User: The target is a polymerase nucleotidyl transferase domain-containing protein from Nitrobacteraceae, and the binder is a nanobody.

Target sequence: MTDVADIPLQTLIGKLRELAPALRAAGVKRLHIFGSRARGDARPDSDLDVLVETTSREEAPRFDYFKVLHLIEDHVGVRVQISMRDLLKPRMAERIADDLIEVF

Starting nanobody: QVQLVESGGGMVQPGGSLRLSCAASGFTFSDYIMSWVRRAPGKGPEWVSYISDDSSTIDYADSVKGRFTISRDNAKNTLYLQMNSLKPEDTALYYCARLDNGYDIQRFDIWGQGTQVTVSS

The predicted pose of the binder on its target:
């Protein structure tokens, strides 16, 4: 598959919302986009940066990192970088705070 | 010269135990989240467990919860996985992985070569 031209941000948000039931079944409670695609300065080959809030240790279904990665990448057609909210360092959390776009 | 080297794998009967170690060098081990990931023959990677830099956050995949214990010794730059009640489905190549948790991005950026665990009768 050749690279697709710039995918509009609203299209990416819509595709991610279509995945919400599958992502919740894989242990994702909340999903945000951040980074260059959220800021509007992405290149066509830029990664899609997603921030996931995962299920806690007492909750089911348990978060499955590689399943979530493959679900999103296969559906949106761009390379994805997953960041886990519970593991963010304070400097990273501060840096991305103004970029966050809630998907679900 | 960043390096992760796993050891402690081997052959064991079902119900047995193994302790895996991962020796880290070339970076400040105590700054990084560490994880165990396994790959069974002919399968994709499966996340097993992770542990935060100060051990305050620990989590496990459902398939190993209650049987495996992740730990780390930051003074020795070593990550551990205690594996108890082993089952044939735990047979896999086990990798130690570093989660780059800097301010640009969070990703598994450094992997060891893996240590083989084989559980069979």
């Amino acid at each position: 598959m050749t690279d697709v031209a710039d995918i509009p941000l609203q299209t990416l948000i819509g595709k991610l919302r279509e995945l919400a039931p599958a992502l919740r079944a894989a242990g994702v409670k909340r999903l945000h986009i951040f980074g260059s695609r959220a800021r509007g300065d992405a290149r066509p080959d830029s990664d899609l940066d997603v921030l996931v809030e995962t299920t806690s240790r007492e909750e089911a279904p348990r978060f499955d990192y590689f399943k979530v990665l493959h679900l999103i990448e296969d559906h949106v057609g761009v390379r994805v970088q997953i960041s886990m909210r519970d593991l963010l360092k304070p400097r990273m959390a501060e840096r991305i705070a103004d970029d966050l776009i809630e998907v679900f | 010269q960043v390096q992760l080297v796993e050891s402690g794998g081997g052959m064991v009967q079902p119900g047995g135990s193994l302790r895996l170690s991962c020796a880290a060098s070339g970076f400040t081990f105590s700054d990084y989240i560490m994880s165990w990931v396994r790959r069974a023959p002919g399968k994709g990677p499966e996340w097993v467990s992770y542990i935060s830099d100060d051990s305050s956050t620990i989590d496990y995949a459902d398939s190993v919860k209650g049987r495996f214990t992740i730990s780390r010794d930051n003074a020795k730059n070593t990550l551990y996985l205690q594996m108890n009640s082993l089952k044939p489905e735990d047979t896999a190549l086990y990798y130690c992985a570093r989660l780059d948790n800097g301010y640009d991005i969070q990703r598994f950026d450094i992997w060891g070569q893996g240590t083989q665990v084989t559980v069979s009768s």

Where do they meet?

Advisor: The target site combines helix residues Y65, F66, L87, R91, M92 and R95, a strand from Q81 to M84, and loop residues R57, R62, L88 and K89. It mixes hydrophobic surface with positive charge. Numbering is sequential along each chain, not an antibody scheme. The structures and binding effects, however reasonable they seem, are predictions rather than measurements.

User: Call the best design so far the parent. What do the binder replacements I to V at position 58 and Y to V at position 103 do together?

Advisor: Predicted binding is about the same, so the parent stays. In CDR2, position 58 still hydrogen-bonds to target R57 through its backbone. In CDR3, V103 rests against target R91 as tyrosine does, but loses the backbone hydrogen bond to R95. Binder D53 also loses its salt bridge to target K89, with no evident net cost.

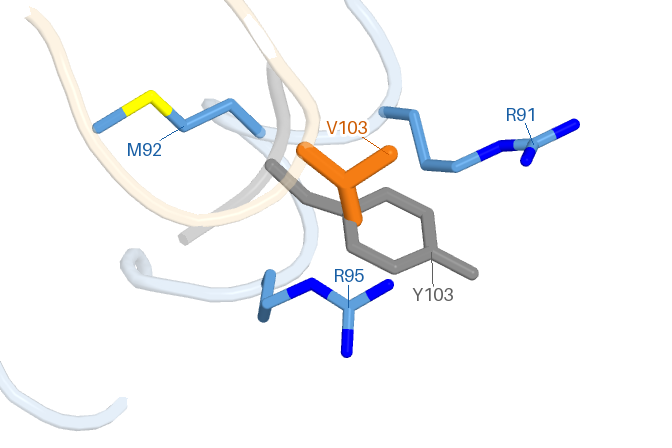
Y to V at position 103 near target R91, M92 and R95, with the old side chain gray, the new one orange and target residues blue. Dashes in these pictures mark polar contacts in a single prediction; the text follows the consensus of the predictions, so the two can differ.

User: What about D to R at position 104?

Advisor: It is expected to make little difference and is not kept. This CDR3 residue trades a backbone hydrogen bond to target R95 for packing on M92. It also brings positive charge near R95, so gains and penalties may cancel.

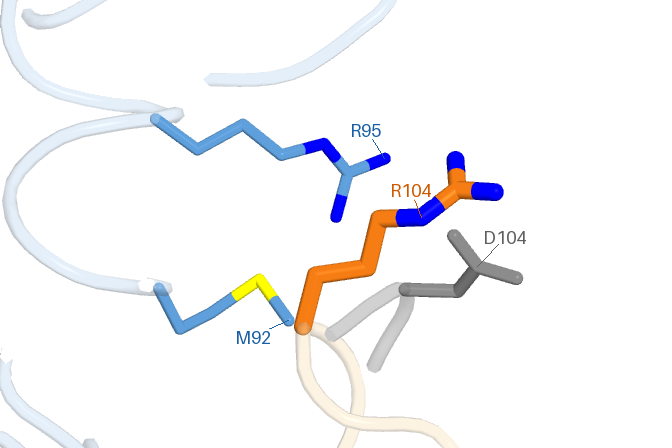
D to R at position 104, with target M92 and R95.

User: And L to V at position 99 with D to L at position 104?

Advisor: That design is a poorer predicted binder. In the parent's CDR3, L99 grazes target M84 and L87, while the D104 backbone bonds to target R95. The variant has no reliable pose, so its contacts are unknown, and neither replacement can take the blame alone.

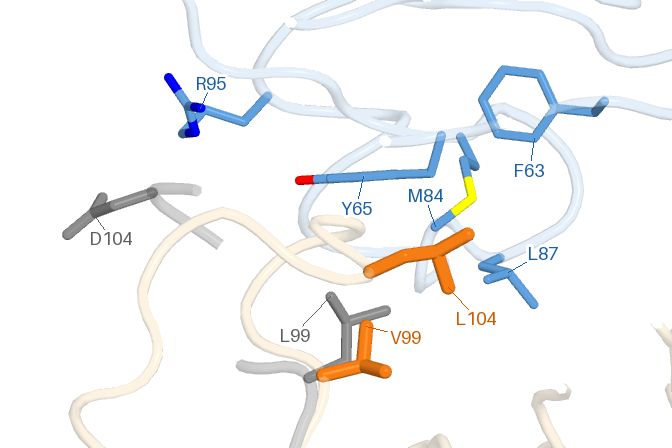
L to V at position 99 and D to L at position 104, overlaid on the parent's pose near target F63, Y65, M84, L87 and R95.

User: How does Y to I at position 103 fare?

Advisor: Predicted binding holds level, and tyrosine stays. Isoleucine lies against target R91 and R95, though the backbone bond to R95 disappears, as does the one from binder Y60 to target R62. The arginines' hydrocarbon stems apparently accept a nonaromatic partner.

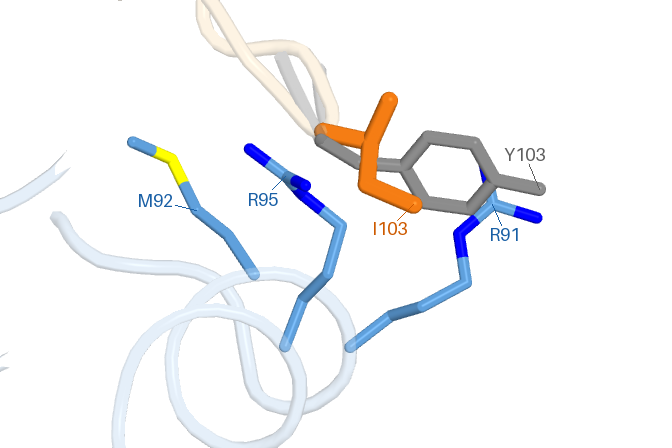
Y to I at position 103, with target R91, M92 and R95.

User: What happens with D to T at position 59?

Advisor: This replacement is expected to hurt. D59, in CDR2, forms a salt bridge with target R62, which neutral threonine cannot reproduce. Losing the charge is a plausible cause, although the variant cannot be placed with confidence.

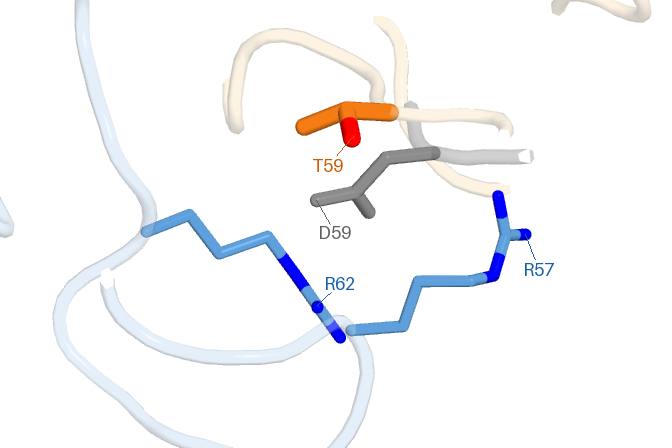
D to T at position 59, beside target R57 and R62.

User: And R to S at position 107?

Advisor: Serine makes a poorer predicted binder. The parent's R107, in CDR3, lies against target Q81. Serine is much shorter and uncharged, and either difference could matter, but there is no dependable pose to tell which.

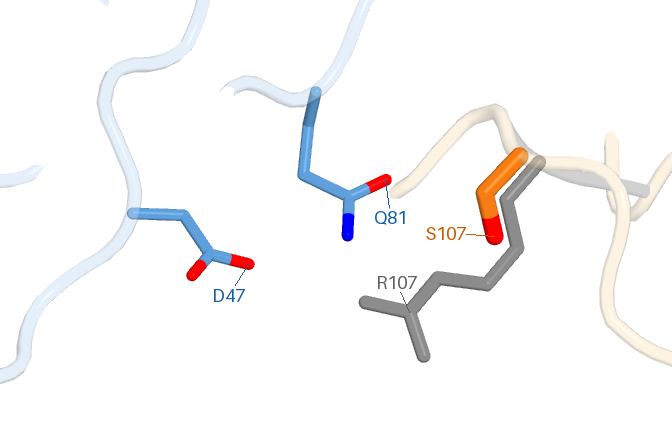
R to S at position 107, near target D47 and Q81.

User: What about R to K at position 107?

Advisor: Expected binding is essentially unchanged, so arginine stays. Lysine preserves the packing on target Q81, although binder Y60 loses its backbone bond to target R62. Set beside serine, this suggests that a long, positive side chain suits the position.

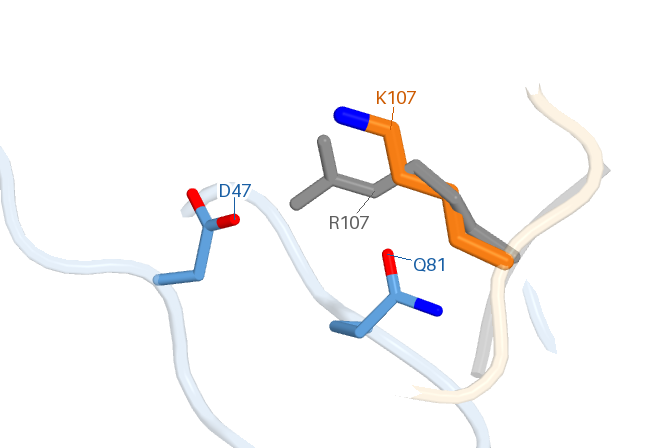
R to K at position 107, near target D47 and Q81.

User: How about G to E at position 102 with I to V at position 105?

Advisor: The pair is expected neither to help nor to hurt, and is not kept. Both sit in CDR3. G102 skims target M92, whereas E102 skims K89 without forming a salt bridge. V105 retains isoleucine's contact with target Q81 and adds D49, to no evident overall benefit.

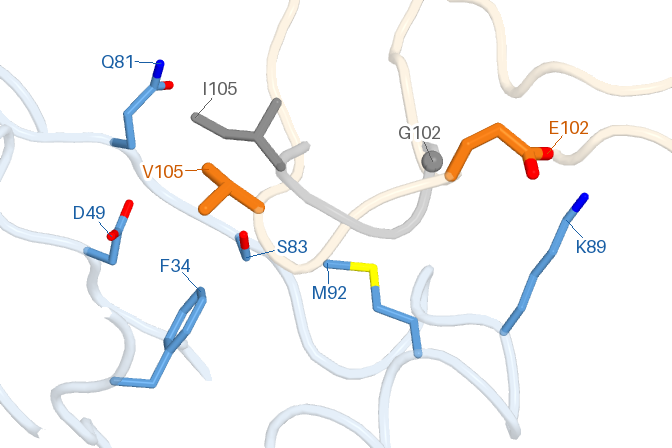
G to E at position 102 and I to V at position 105, with target F34, D49, Q81, S83, K89 and M92.

User: What does L to F at position 99 do?

Advisor: It gives a far better predicted binder, which becomes the parent. Leucine only brushes target M84 and L87, while phenylalanine packs against L87. Elsewhere, binder W47 gains contact with target Y65 and M84, and binder N101 packs on L87, though the salt bridge from binder D53 to target K89 goes. The larger ring probably fills this hydrophobic patch better and lets its neighbours settle in.

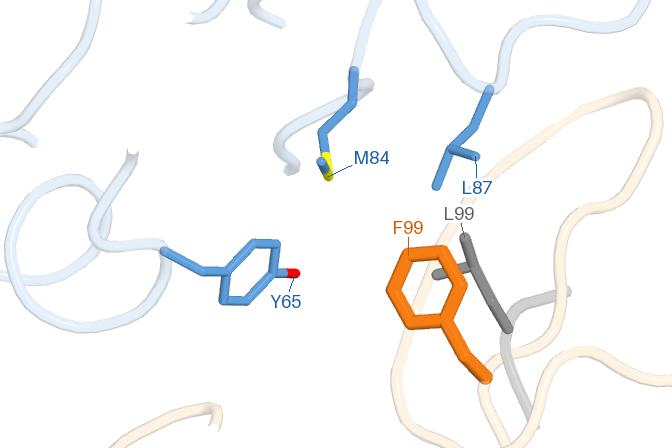
L to F at position 99, with target Y65, M84 and L87.

User: On that parent, what about I to D at position 33?

Advisor: It is expected to hurt, so isoleucine stays. I33, in CDR1, rests on target L87, whereas aspartate finds no lasting partner. Binder W47 loses target Y65 and M84, and binder D62 loses its bond to the target R62 backbone. New packing of binder F99 on M84 and binder W111 on F66 does not compensate. A carboxylate seems ill suited to facing leucine.

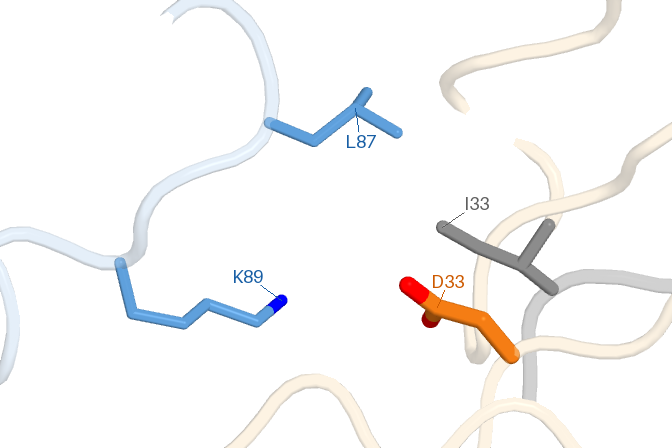
I to D at position 33, beside target L87 and K89.

User: And Q to M at position 106?

Advisor: This design is a far poorer predicted binder. Q106, in CDR3, sits against target S83 and hydrogen-bonds to the M84 backbone. Methionine has similar reach but no amide for that bond, which may be why no convincing pose emerges.

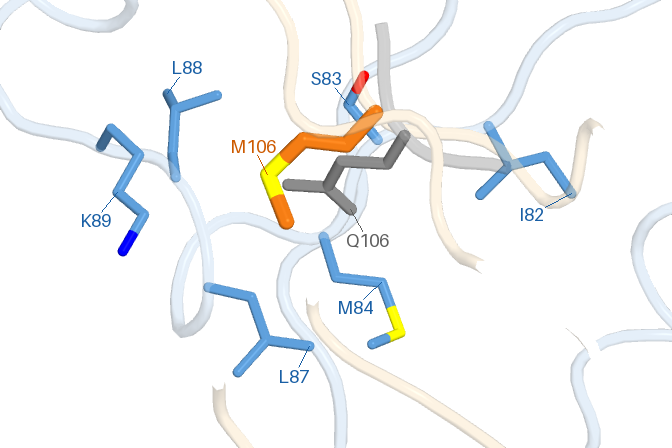
Q to M at position 106, with target I82, S83, M84, L87, L88 and K89.

User: What about Q to V at position 106?

Advisor: Valine is expected to hurt greatly, and its placement is uncertain. Short, branched and nonpolar, it cannot supply glutamine's hydrogen bond to target M84 and may fit less well against S83.

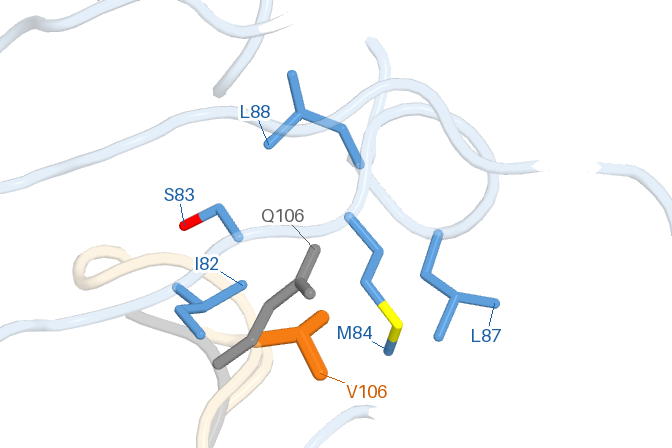
Q to V at position 106, with target I82, S83, M84, L87 and L88.

User: And Q to H at position 106?

Advisor: Histidine also makes a much poorer predicted binder, without a trustworthy pose. Its ring can form hydrogen bonds, so polarity alone seems insufficient. Reaching the target M84 backbone probably depends on glutamine's particular length and geometry.

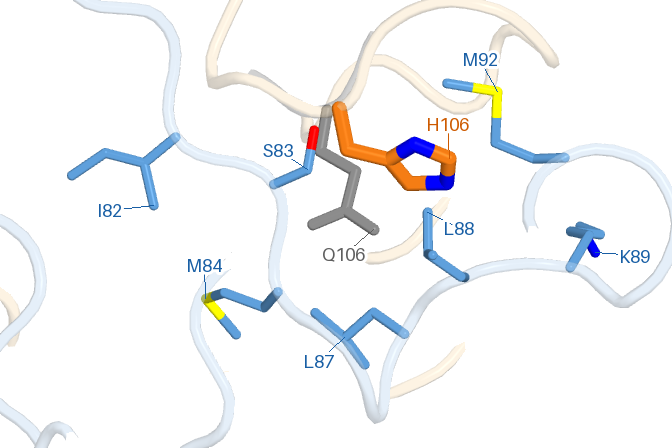
Q to H at position 106, with target I82, S83, M84, L87, L88, K89 and M92.

User: How does R to Y at position 107 fare?

Advisor: It is expected to hurt badly. In this parent R107 only grazes target Q81, and the variant has no reliable pose, so the contacts do not explain so large a loss. A need for positive charge would fit the serine, lysine and tyrosine results, but remains an inference.

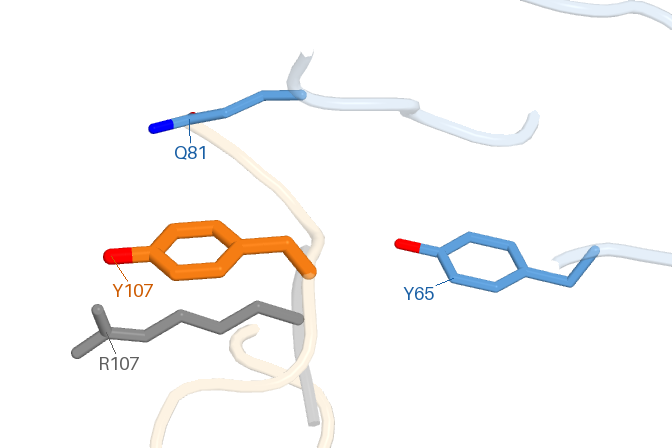
R to Y at position 107, near target Y65 and Q81.

User: What about Q to L at position 106 with F to W at position 108?

Advisor: The result is a far poorer predicted binder, with no secure placement. Leucine lacks the amide that bonds to target M84, and tryptophan might crowd target Y65 and F66, where CDR3's F108 packs. The other designs at position 106 suggest that losing glutamine could suffice, but neither replacement is isolated here.

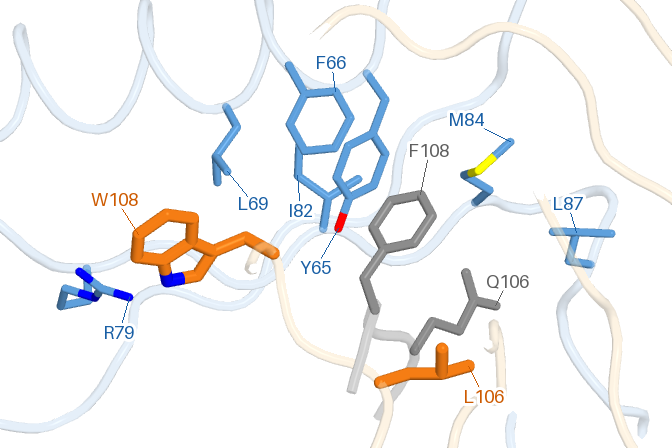
Q to L at position 106 and F to W at position 108, overlaid on the parent's pose near target Y65, F66, I82, M84 and L87.

User: And I to G at position 105?

Advisor: Glycine is expected to help, and joins F99 in the new parent. Isoleucine packs on target Q81, while glycine only brushes Q81, S83 and M92. Binder F99 gains packing on target Y65 and M84, although binder D62 loses its bond to the target R62 backbone and binder D104 loses a salt bridge to R95. Removing the side chain may let CDR3 settle closer to the hydrophobic patch.

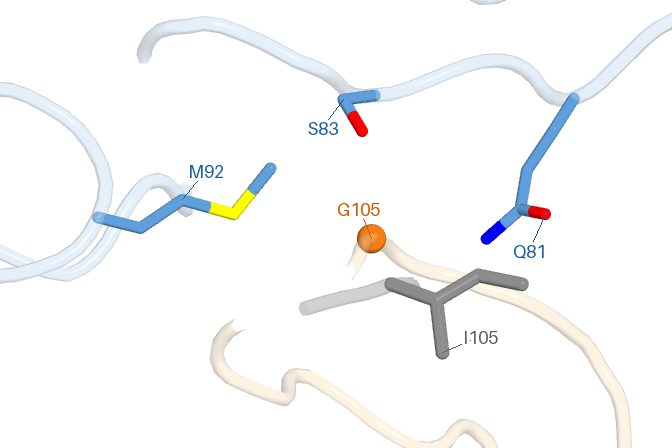
I to G at position 105, with target Q81, S83 and M92.

User: What do S to T at position 52 and D to E at position 59 do?

Advisor: Together they give a better predicted binder, and both CDR2 replacements carry forward. S52 has no consistent target contact, whereas T52 lightly touches target L87. E59 keeps the salt bridge to target R62. Glutamate's longer reach or threonine's extra methyl group could be responsible, but their effects cannot be separated.

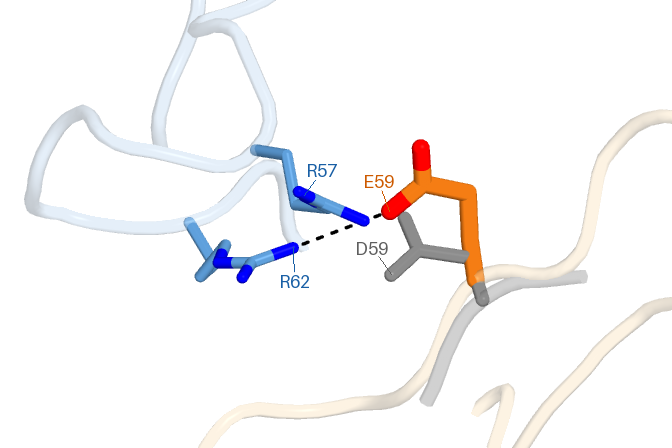
D to E at position 59, beside target R57 and R62.

User: How about Y to D at position 103?

Advisor: Predicted binding is much the same, so the parent stays. Aspartate exchanges tyrosine's packing on target R91 and R95 for a salt bridge with R91, keeping the backbone bond to R95. Charge pairing appears to make up for the lost packing.

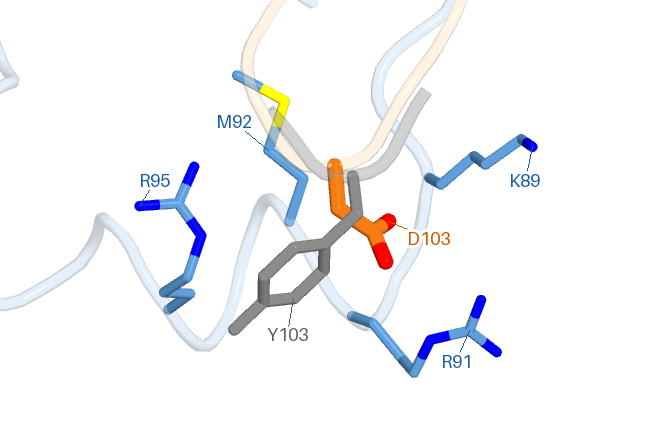
Y to D at position 103, with target K89, R91, M92 and R95.

User: Which design ranks best overall?

Advisor: The one carrying T52, E59, F99 and G105. It is a far better predicted binder than the start, and its modelled interface is moderately confident.

Its sequence: QVQLVESGGGMVQPGGSLRLSCAASGFTFSDYIMSWVRRAPGKGPEWVSYITDDSSTIEYADSVKGRFTISRDNAKNTLYLQMNSLKPEDTALYYCARFDNGYDGQRFDIWGQGTQVTVSS

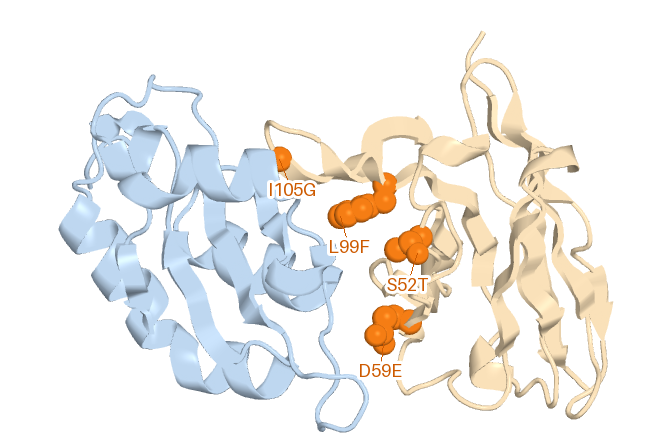
The whole final complex, with the target pale blue, the binder pale orange and side chains that differ from the start as orange spheres.

User: What does this target want from a binder?

Advisor: The predictions favor hydrophobic, largely aromatic cover for target Y65, F66, M84 and L87. Binder F99, F108 and framework W47 supply it, supported by I33, V37, P45 and Y50. They also favor glutamine at position 106 to bond with the target M84 backbone, an acidic residue at position 59 facing target R62, and arginine or lysine at position 107. Glycine is preferred to isoleucine at position 105, and T52 with E59 is favored as a pair. Position 103 tolerates aromatic, aliphatic and acidic side chains.

The replacements to avoid, by these predictions, are those that remove Q106, put aspartate at position 33 beside target L87, or take away the charge at position 59 or 107.